The target is a bacterial plasmid stabilization protein: MDIFNVRMTQAATDDLEDISDKLREQIISDIRSLSINPFPSRSGIKKLKGFKPPLYRLRSGDYRVLYRIENNTVTIMRAIDRKELERIIKRLKL

The starting binder is a nanobody: QVQLVESGGGMVQPGGSLRLSCAASGFILILYGMSWVRRAPGKGPEWVSDITAVNDATYYADSVKGRFTISRDNAKNTLYLQMNSLKPEDTALYYCVKINEGPFGPSYSWGQGTQVTVSS

Here is the predicted structure of the unmutated complex.
């Protein structure tokens, strides 16, 4: 039973259109779990430090799914390679 | 280029069934919310059903709830509308609609429609 609505941003959709079908299926399966519980009560989900409003990260293989939670909606912001996330975080720390 | 091609319409008697198909090309179907909308003769558009991106949550207009089922086959990149217990008031041109997310709110891409006629 889904508790949260999942919404895709265009940026997240673009990210997922650019990868292989198999990898996309894996990431989509992991994203679906967020409709049940999007909070960091288990491994694979972390709240990223320094973001207002809060930004969460779901691990899916070598990919990271960035999302926000507002009311009963989980908004998928990006689905990017771990190395790309590291570059983004470094840019923001400067 | 985005294309949506509906098929499966036709004439049926009241109480009959049809399955509409919408073959999608130019985009990956599961990544988008999709909708069925119908237009009866002389009427404006009437929303029928939605399926959400990724999560496949489904929603129906009260007039079709319990009789129609939206679904999709992502391997075939095809959206479906199973219509059971058809009534004369279901007679309409049925459109497949892609919901595009954008910075200025949603926009929509429409197919050409497929005609459903329910009559004795």
């Amino acid at each position: 039973m889904d508790i949260f609505n999942v919404r895709m941003t265009q940026a997240a959709t673009d990210d997922l259109e650019d990868i292989s079908d198999k990898l996309r299926e894996q990431i989509i399966s992991d994203i679906r779990s967020l409709s049940i519980n999007p909070f960091p009560s288990r491994s694979g989900i972390k709240k990223l430090k320094g973001f207002k409003p809060p930004l969460y990260r779901l691990r899916s293989g070598d990919y990271r799914v960035l999302y926000r939670i507002e009311n009963n909606t989980v908004t998928i912001m990006r689905a990017i390679d771990r190395k790309e996330l590291e570059r983004i975080i470094k840019r923001l720390k400067l | 280029q985005v294309q949506l091609v509906e098929s499966g319409g036709g004439m049926v008697q009241p109480g009959g069934s049809l399955r509409l198909s919408c073959a999608a090309s130019g985009f990956i179907l599961i990544l988008y919310g999709m909708s069925w909308v119908r237009r009866a003769p002389g009427k404006g558009p009437e929303w029928v059903s939605d399926i959400t991106a990724v999560n496949d949550a489904t929603y129906y207009a009260d007039s079709v709830k319990g009789r129609f089922t939206i679904s999709r086959d992502n391997a075939k990149n095809t959206l479906y509308l199973q219509m059971n217990s058809l009534k004369p008031e279901d007679t309409a041109l049925y459109y497949c609609v892609k919901i595009n997310e954008g910075p200025f709110g949603p926009s929509y891409s429409w197919g050409q429609g497929t005609q459903v006629t329910v009559s004795s």

The site spans a target loop carrying Asp2, a strand running from Asn5 to Thr9, and a helical surface where hydrophobic Leu16, Ile28 and Ile31 lie among charged Glu17, Arg24 and Arg32. Numbering is sequential along each chain and follows no antibody scheme. All structures and binding changes here are computed predictions, not measurements.

In the binder's CDR2, Val54 rests against target Met8 and Ile31 and makes a backbone hydrogen bond to Arg32, while Asn55 hydrogen-bonds to Asp2 and touches Val6. How does Val54→Leu/Asn55→Thr look for binding? Very poor; predicted binding deteriorates sharply, and the start remains the running best. No reliable pose emerges. Leucine may fit the valine's niche badly, but the swaps are not tested separately.

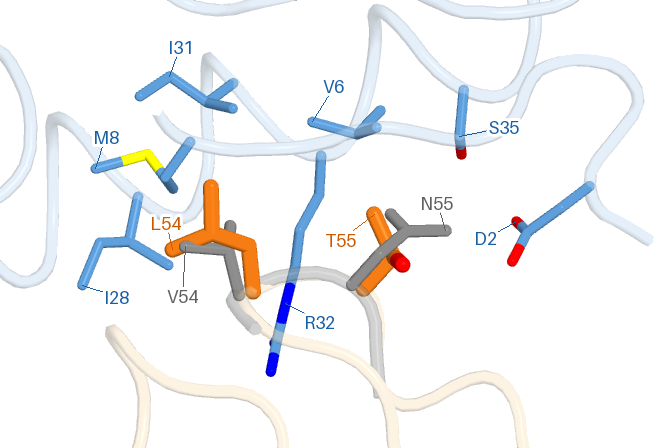
Val54→Leu/Asn55→Thr near target Asp2, Val6, Met8 and Ile31, with old side chains gray, new ones orange and target residues blue. Dashes in these pictures mark polar contacts in a single prediction; the text counts only contacts that most of the models share.

Binder Phe27, in CDR1, only grazes target Glu17. How does the Phe27→Lys variant fare compared with the running best? It is predicted to fare better, and Lys27 is carried forward. The lysine also just grazes Glu17, but binder Ile28 gains a backbone hydrogen bond to that residue, while Asn55 loses its bond to Asp2. A positive charge plausibly suits this acidic neighbor better than an aromatic ring does.

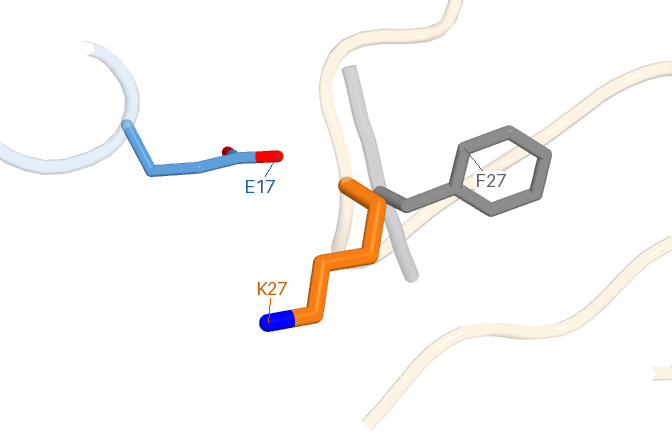
Phe27→Lys beside target Glu17.

Binder Asn55 now leans on target Val6, and Glu101 in CDR3 forms a salt bridge with target Arg7. Would Asn55→His/Glu101→Asp be an upgrade? No, a predicted downgrade. His55 meets Asp2 and hydrogen-bonds to it, and Asp101 keeps the salt bridge. Losing the Val6 contact or shortening the acidic side chain could account for the decline.

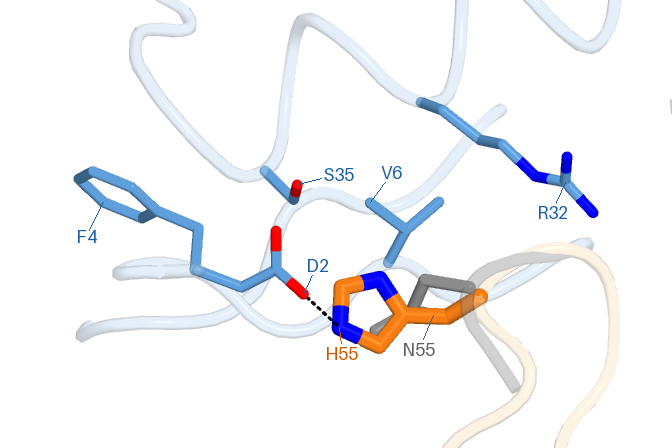
Asn55→His with target Asp2, Phe4 and Val6.

Assume Lys27→Phe/Asn55→Gly is introduced, changing the binder residues that brush target Glu17 and sit against Val6. Is binding predicted to drop? Yes, steeply, and the binder cannot be placed with confidence. This sequence differs from the start only by Gly55, which suggests that removing that side chain costs useful packing or leaves CDR2 too flexible.

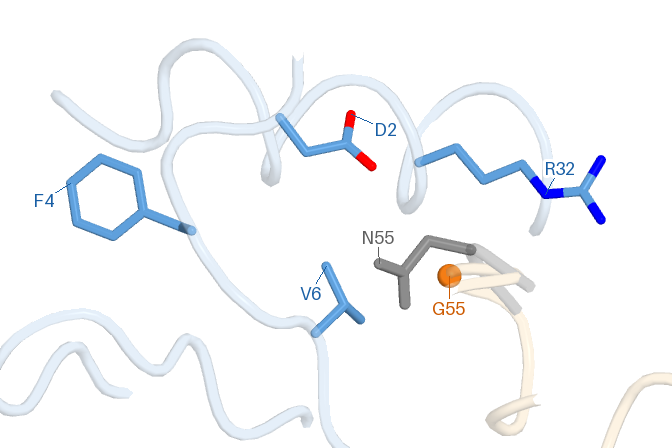
Asn55→Gly near target Asp2, Val6 and Arg32.

Binder Val54 contacts target Met8 and has its backbone bond to Arg32, while Gly102 in CDR3 scarcely reaches target Gln10. Is predicted binding impaired by Val54→Ala/Gly102→Asn? Yes, severely. There is no dependable pose to inspect. Alanine may leave hydrophobic space unfilled, or asparagine may strain a loop shape that glycine allows.

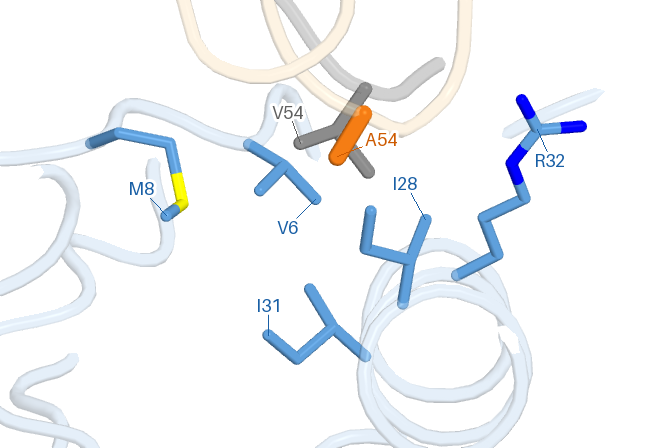
Val54→Ala facing target Met8, Ile31 and Arg32.

In the running best, Asp56 of CDR2 lightly touches target Arg32, and binder Glu101 pairs with Arg7. How does Asp56→Trp/Glu101→Tyr look? Very poor; computed binding falls a long way. Trp56 hardly meets Arg32, while Tyr101 lies against Arg7 and bonds backbone to backbone with Gln10. Binder Lys27 gains salt bridges to Asp14 and Glu17, and Tyr32 a hydrogen bond to Gln10. These gains do not explain the result, though removing two acids near target arginines may contribute.

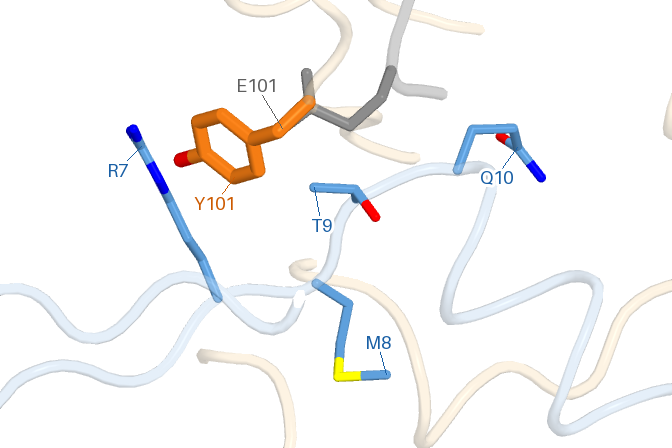
Glu101→Tyr alongside target Arg7, Met8, Thr9 and Gln10.

In CDR1, binder Ile28 lies against target Glu17 and Arg24, and Leu31 nestles among target Thr13, Leu16, Glu17 and Ile28. Suppose Ile28→Val/Leu31→Val is swapped in. Would that be an upgrade? No, a large predicted downgrade, with no convincing placement. Each side chain loses a carbon, so together they probably cover the helical surface less fully.

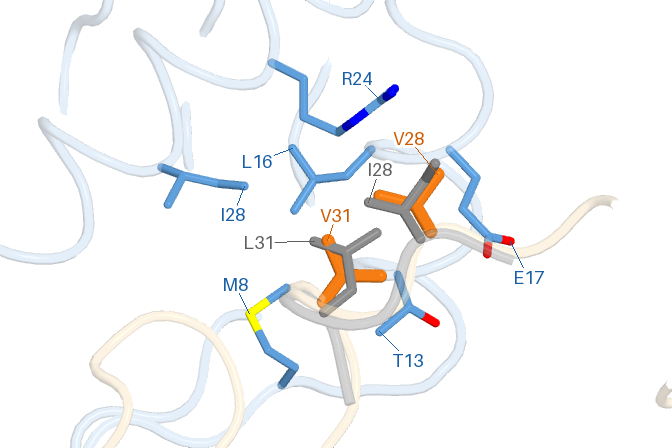
Ile28→Val/Leu31→Val against target Thr13, Leu16, Glu17, Arg24 and Ile28.

Binder Tyr32, also in CDR1, touches target Thr13 and hydrogen-bonds to Glu17, which binder Ile28 contacts along with Arg24. With Ile28→Val/Tyr32→Arg, is binding predicted to drop? Yes, by a wide margin. Val28 keeps the isoleucine's contacts, and Arg32 of the binder forms a salt bridge with Glu17 but leaves Thr13. Binder Val54 adds packing against target Arg32, and Asn55 regains its Asp2 bond. The lost aromatic ring is a plausible cause, although the smaller valine may share the blame.

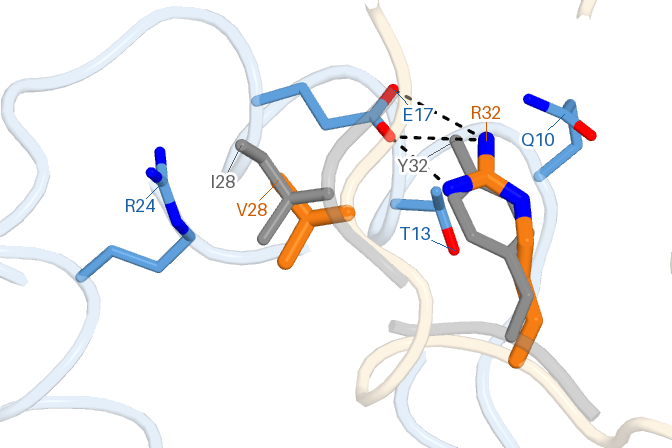
Ile28→Val/Tyr32→Arg near target Thr13, Glu17 and Arg24.

Binder Gly26 in CDR1 skims target Glu17, and Leu31 occupies the patch around target Leu16 and Ile28. Is binding impaired by Gly26→Asn/Leu31→Trp? Yes, the prediction is for a heavy loss. No trustworthy pose results. Tryptophan may be too bulky for the leucine's place, and replacing the glycine may also disturb the loop.

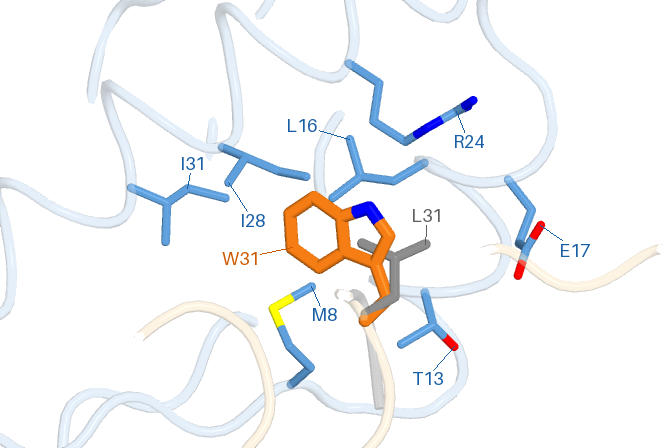
Leu31→Trp, with the variant laid onto the earlier design's pose, among target Thr13, Leu16, Glu17 and Ile28.

Binder Val54 still meets target Met8 and Arg32, and Asn55 meets Val6. How does Val54→Leu/Asn55→Thr look now that Lys27 is present? Very poor again; modelled binding deteriorates greatly, and the pose is uncertain. The favorable swap in CDR1 evidently cannot offset this pair in CDR2.

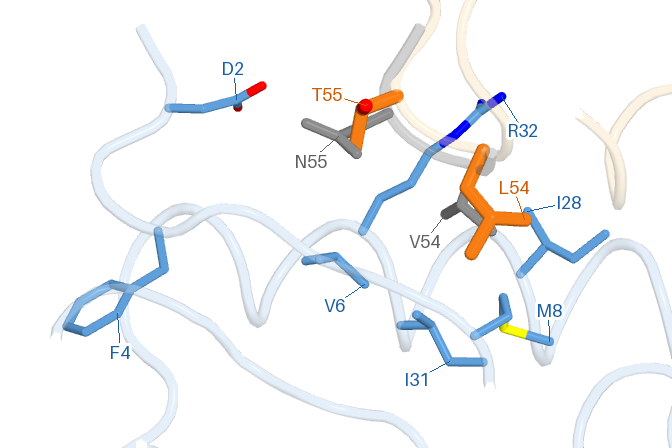
Val54→Leu/Asn55→Thr near target Val6, Met8, Ile31 and Arg32.

Binder Ala57 in CDR2 has no consistent target contact, while Glu101 holds its salt bridge to Arg7. How does Ala57→Thr/Glu101→Pro fare against the running best? It fares better in the prediction, and both swaps are kept. Thr57 just reaches Asp2, and Pro101 gives up the salt bridge to settle against Thr9 and Gln10. Proline may supply compact packing and a stiffer CDR3, though neither swap can be credited alone.

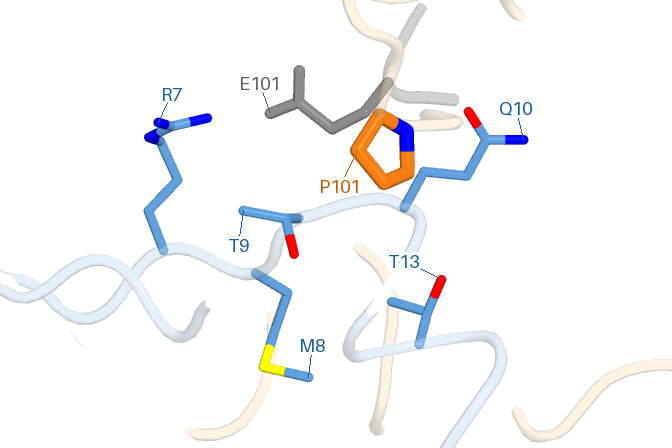
Glu101→Pro beside target Arg7, Thr9 and Gln10.

Binder Leu31 now touches target Thr13, Leu16, Glu17, Arg24 and Ile28, and Pro101 covers Thr9 and Gln10. Would Leu31→Ile/Pro101→Ser be an upgrade? No, a major downgrade in expected binding, without a well-defined pose. Isoleucine matches leucine in size but branches nearer the backbone, and serine lacks proline's rigid ring. Either difference could spoil the fit.

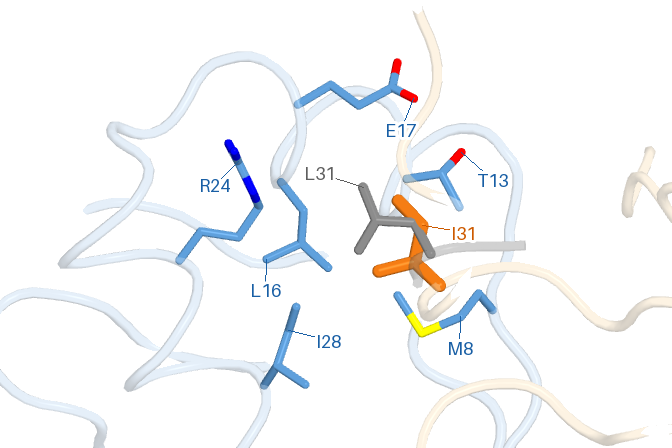
Leu31→Ile among target Thr13, Leu16, Glu17, Arg24 and Ile28.

Binder Ile28 rests on target Glu17 and Arg24, and its CDR1 neighbor Ile30 rests on the target's own Ile28. Assume Ile28→Tyr/Ile30→Asp is introduced. Is binding predicted to drop? Yes, drastically, and no credible complex emerges. Placing a charged aspartate against a hydrophobic side chain is probably costly, and tyrosine may add crowding.

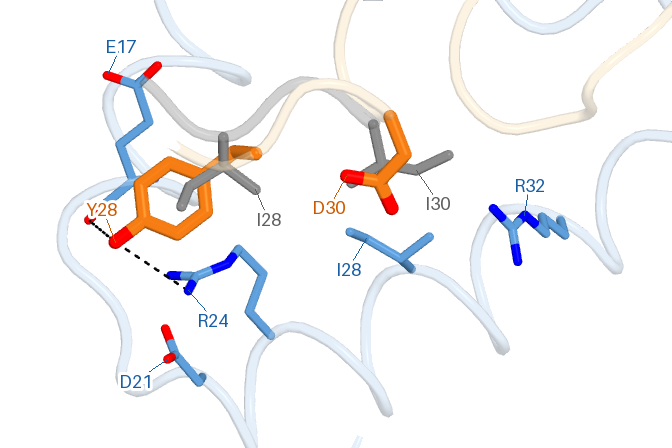
Ile28→Tyr/Ile30→Asp facing target Glu17, Asp21, Arg24 and Ile28.

Binder Gly26 makes only glancing contact with target Glu17. Is predicted binding impaired by Gly26→Lys alone? Yes, it is impaired. Lys26 finds no steady partner. Binder Lys27 gains a backbone bond to Arg24 and Val54 gains contact with Val6 and Arg32, but binder Ile28 loses its backbone bond to Glu17 and Asp56 loses a salt bridge to Arg32. Glycine may permit a loop shape that seats the whole binder better.

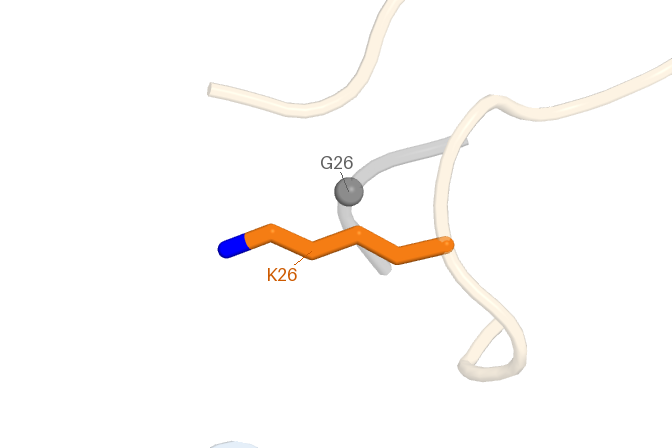
Gly26→Lys, with the old binder laid onto the new pose and no target residue close enough to draw.

Binder Tyr32 engages target Thr13 and Glu17, while Asn55 sits against Val6. How does Tyr32→Asn/Asn55→Tyr look for binding? Very poor; predicted binding is far weaker, and the binder's position is unresolved. Asparagine may be too short to do the work of Tyr32, while a large ring at 55 may crowd the target strand.

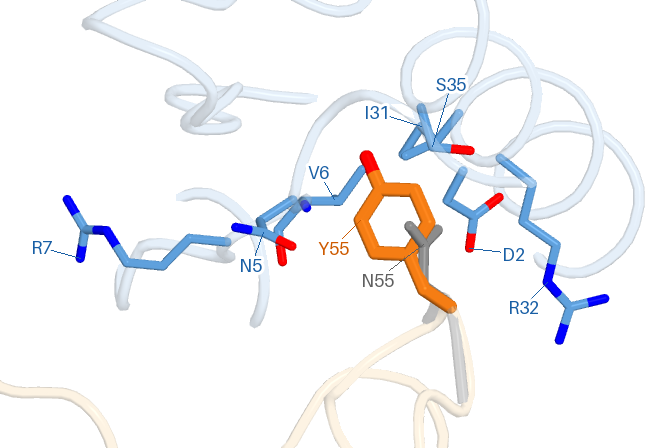
Asn55→Tyr, with the variant laid onto the earlier design's pose, near target Asp2, Asn5, Val6 and Arg7.

Binder Asn55 contacts target Val6, and Thr57 brushes Asp2. How does Asn55→Thr/Thr57→Lys fare by comparison? It is predicted to fare better and becomes the running best. Thr55 keeps the Val6 contact, and Lys57 lies against Asp2 and hydrogen-bonds to Asn5, although binder Leu31 loses touch with Thr13. Lysine's reach and charge plausibly suit this acidic corner, but its effect is not isolated. Since Thr55 is tolerated here, Leu54 becomes the likelier cause of the Val54→Leu/Asn55→Thr losses.

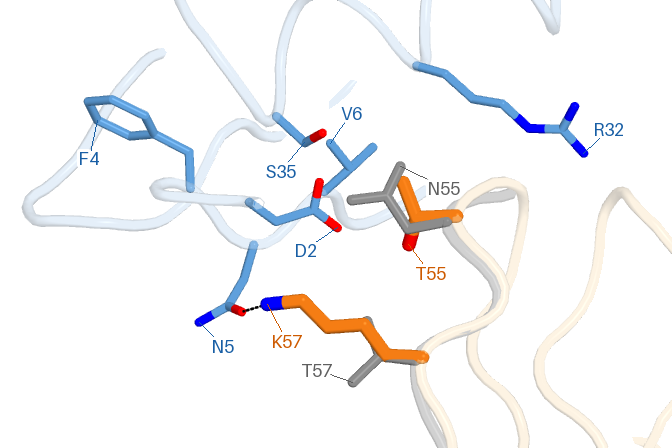
Asn55→Thr/Thr57→Lys beside target Asp2, Asn5 and Val6.

Binder Lys27 now presses against target Glu17, while Ile28 contacts Glu17 and Arg24 and holds its backbone bond to Glu17. Would Lys27→His/Ile28→His be an upgrade? No, more of a wash in predicted binding, so the running best stands. Both histidines hydrogen-bond to Glu17, and His28 keeps the backbone bond while both touching and hydrogen-bonding to Arg24. The added bonds may merely repay the cost of taking polar groups out of water.

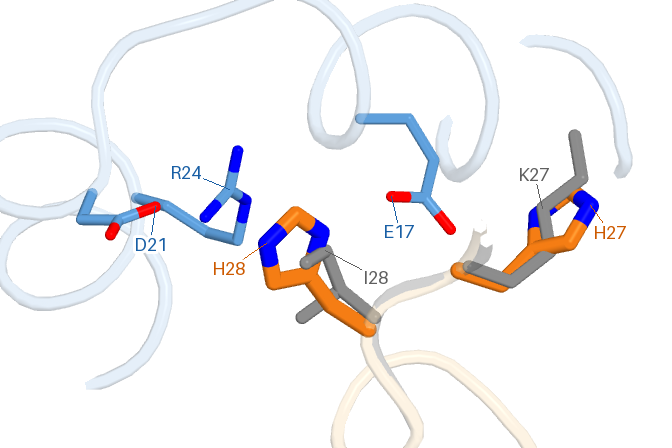
Lys27→His/Ile28→His near target Glu17, Asp21 and Arg24.

The best design overall carries Phe27→Lys/Asn55→Thr/Ala57→Lys/Glu101→Pro, has a confidently modelled interface, and is predicted to bind far better than the start.

Its sequence is: QVQLVESGGGMVQPGGSLRLSCAASGKILILYGMSWVRRAPGKGPEWVSDITAVTDKTYYADSVKGRFTISRDNAKNTLYLQMNSLKPEDTALYYCVKINPGPFGPSYSWGQGTQVTVSS

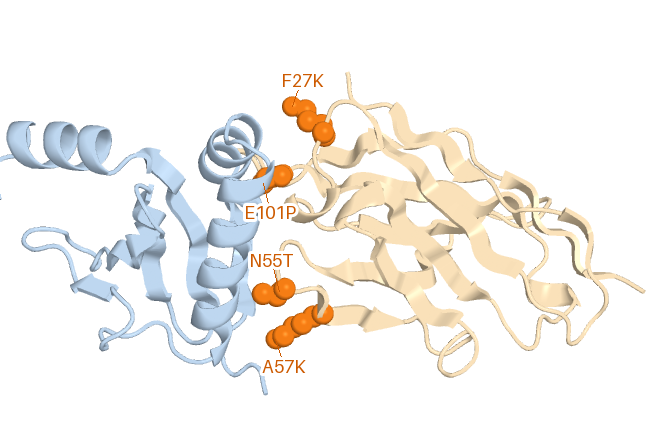
The whole final complex, with the target pale blue, the binder pale orange and the side chains that differ from the start as orange spheres.

Against this target, the predictions favor closely fitted hydrophobic side chains at the center: binder Leu31 against target Leu16 and Ile28, Ile30 against target Ile28, and Val54 against Met8 and Ile31. They also favor holding target Glu17 through binder Tyr32 and a backbone bond from position 28, where isoleucine serves and histidine is tolerated alongside His27. Around this center, the preferred binder has Lys27 near Glu17, a compact Thr55 on Val6, Asp56 paired with Arg32, Lys57 reaching Asp2 and Asn5, and Pro101 on Thr9 and Gln10.

The predictions discourage replacing binder Gly26, reshaping Leu31 or Val54, putting an acid at 30, removing the ring at 32, or using glycine or a ring at 55. Most of these cautions rest on paired swaps, so individual blame is tentative. Extra hydrogen bonds and salt bridges alone do not ensure better predicted binding.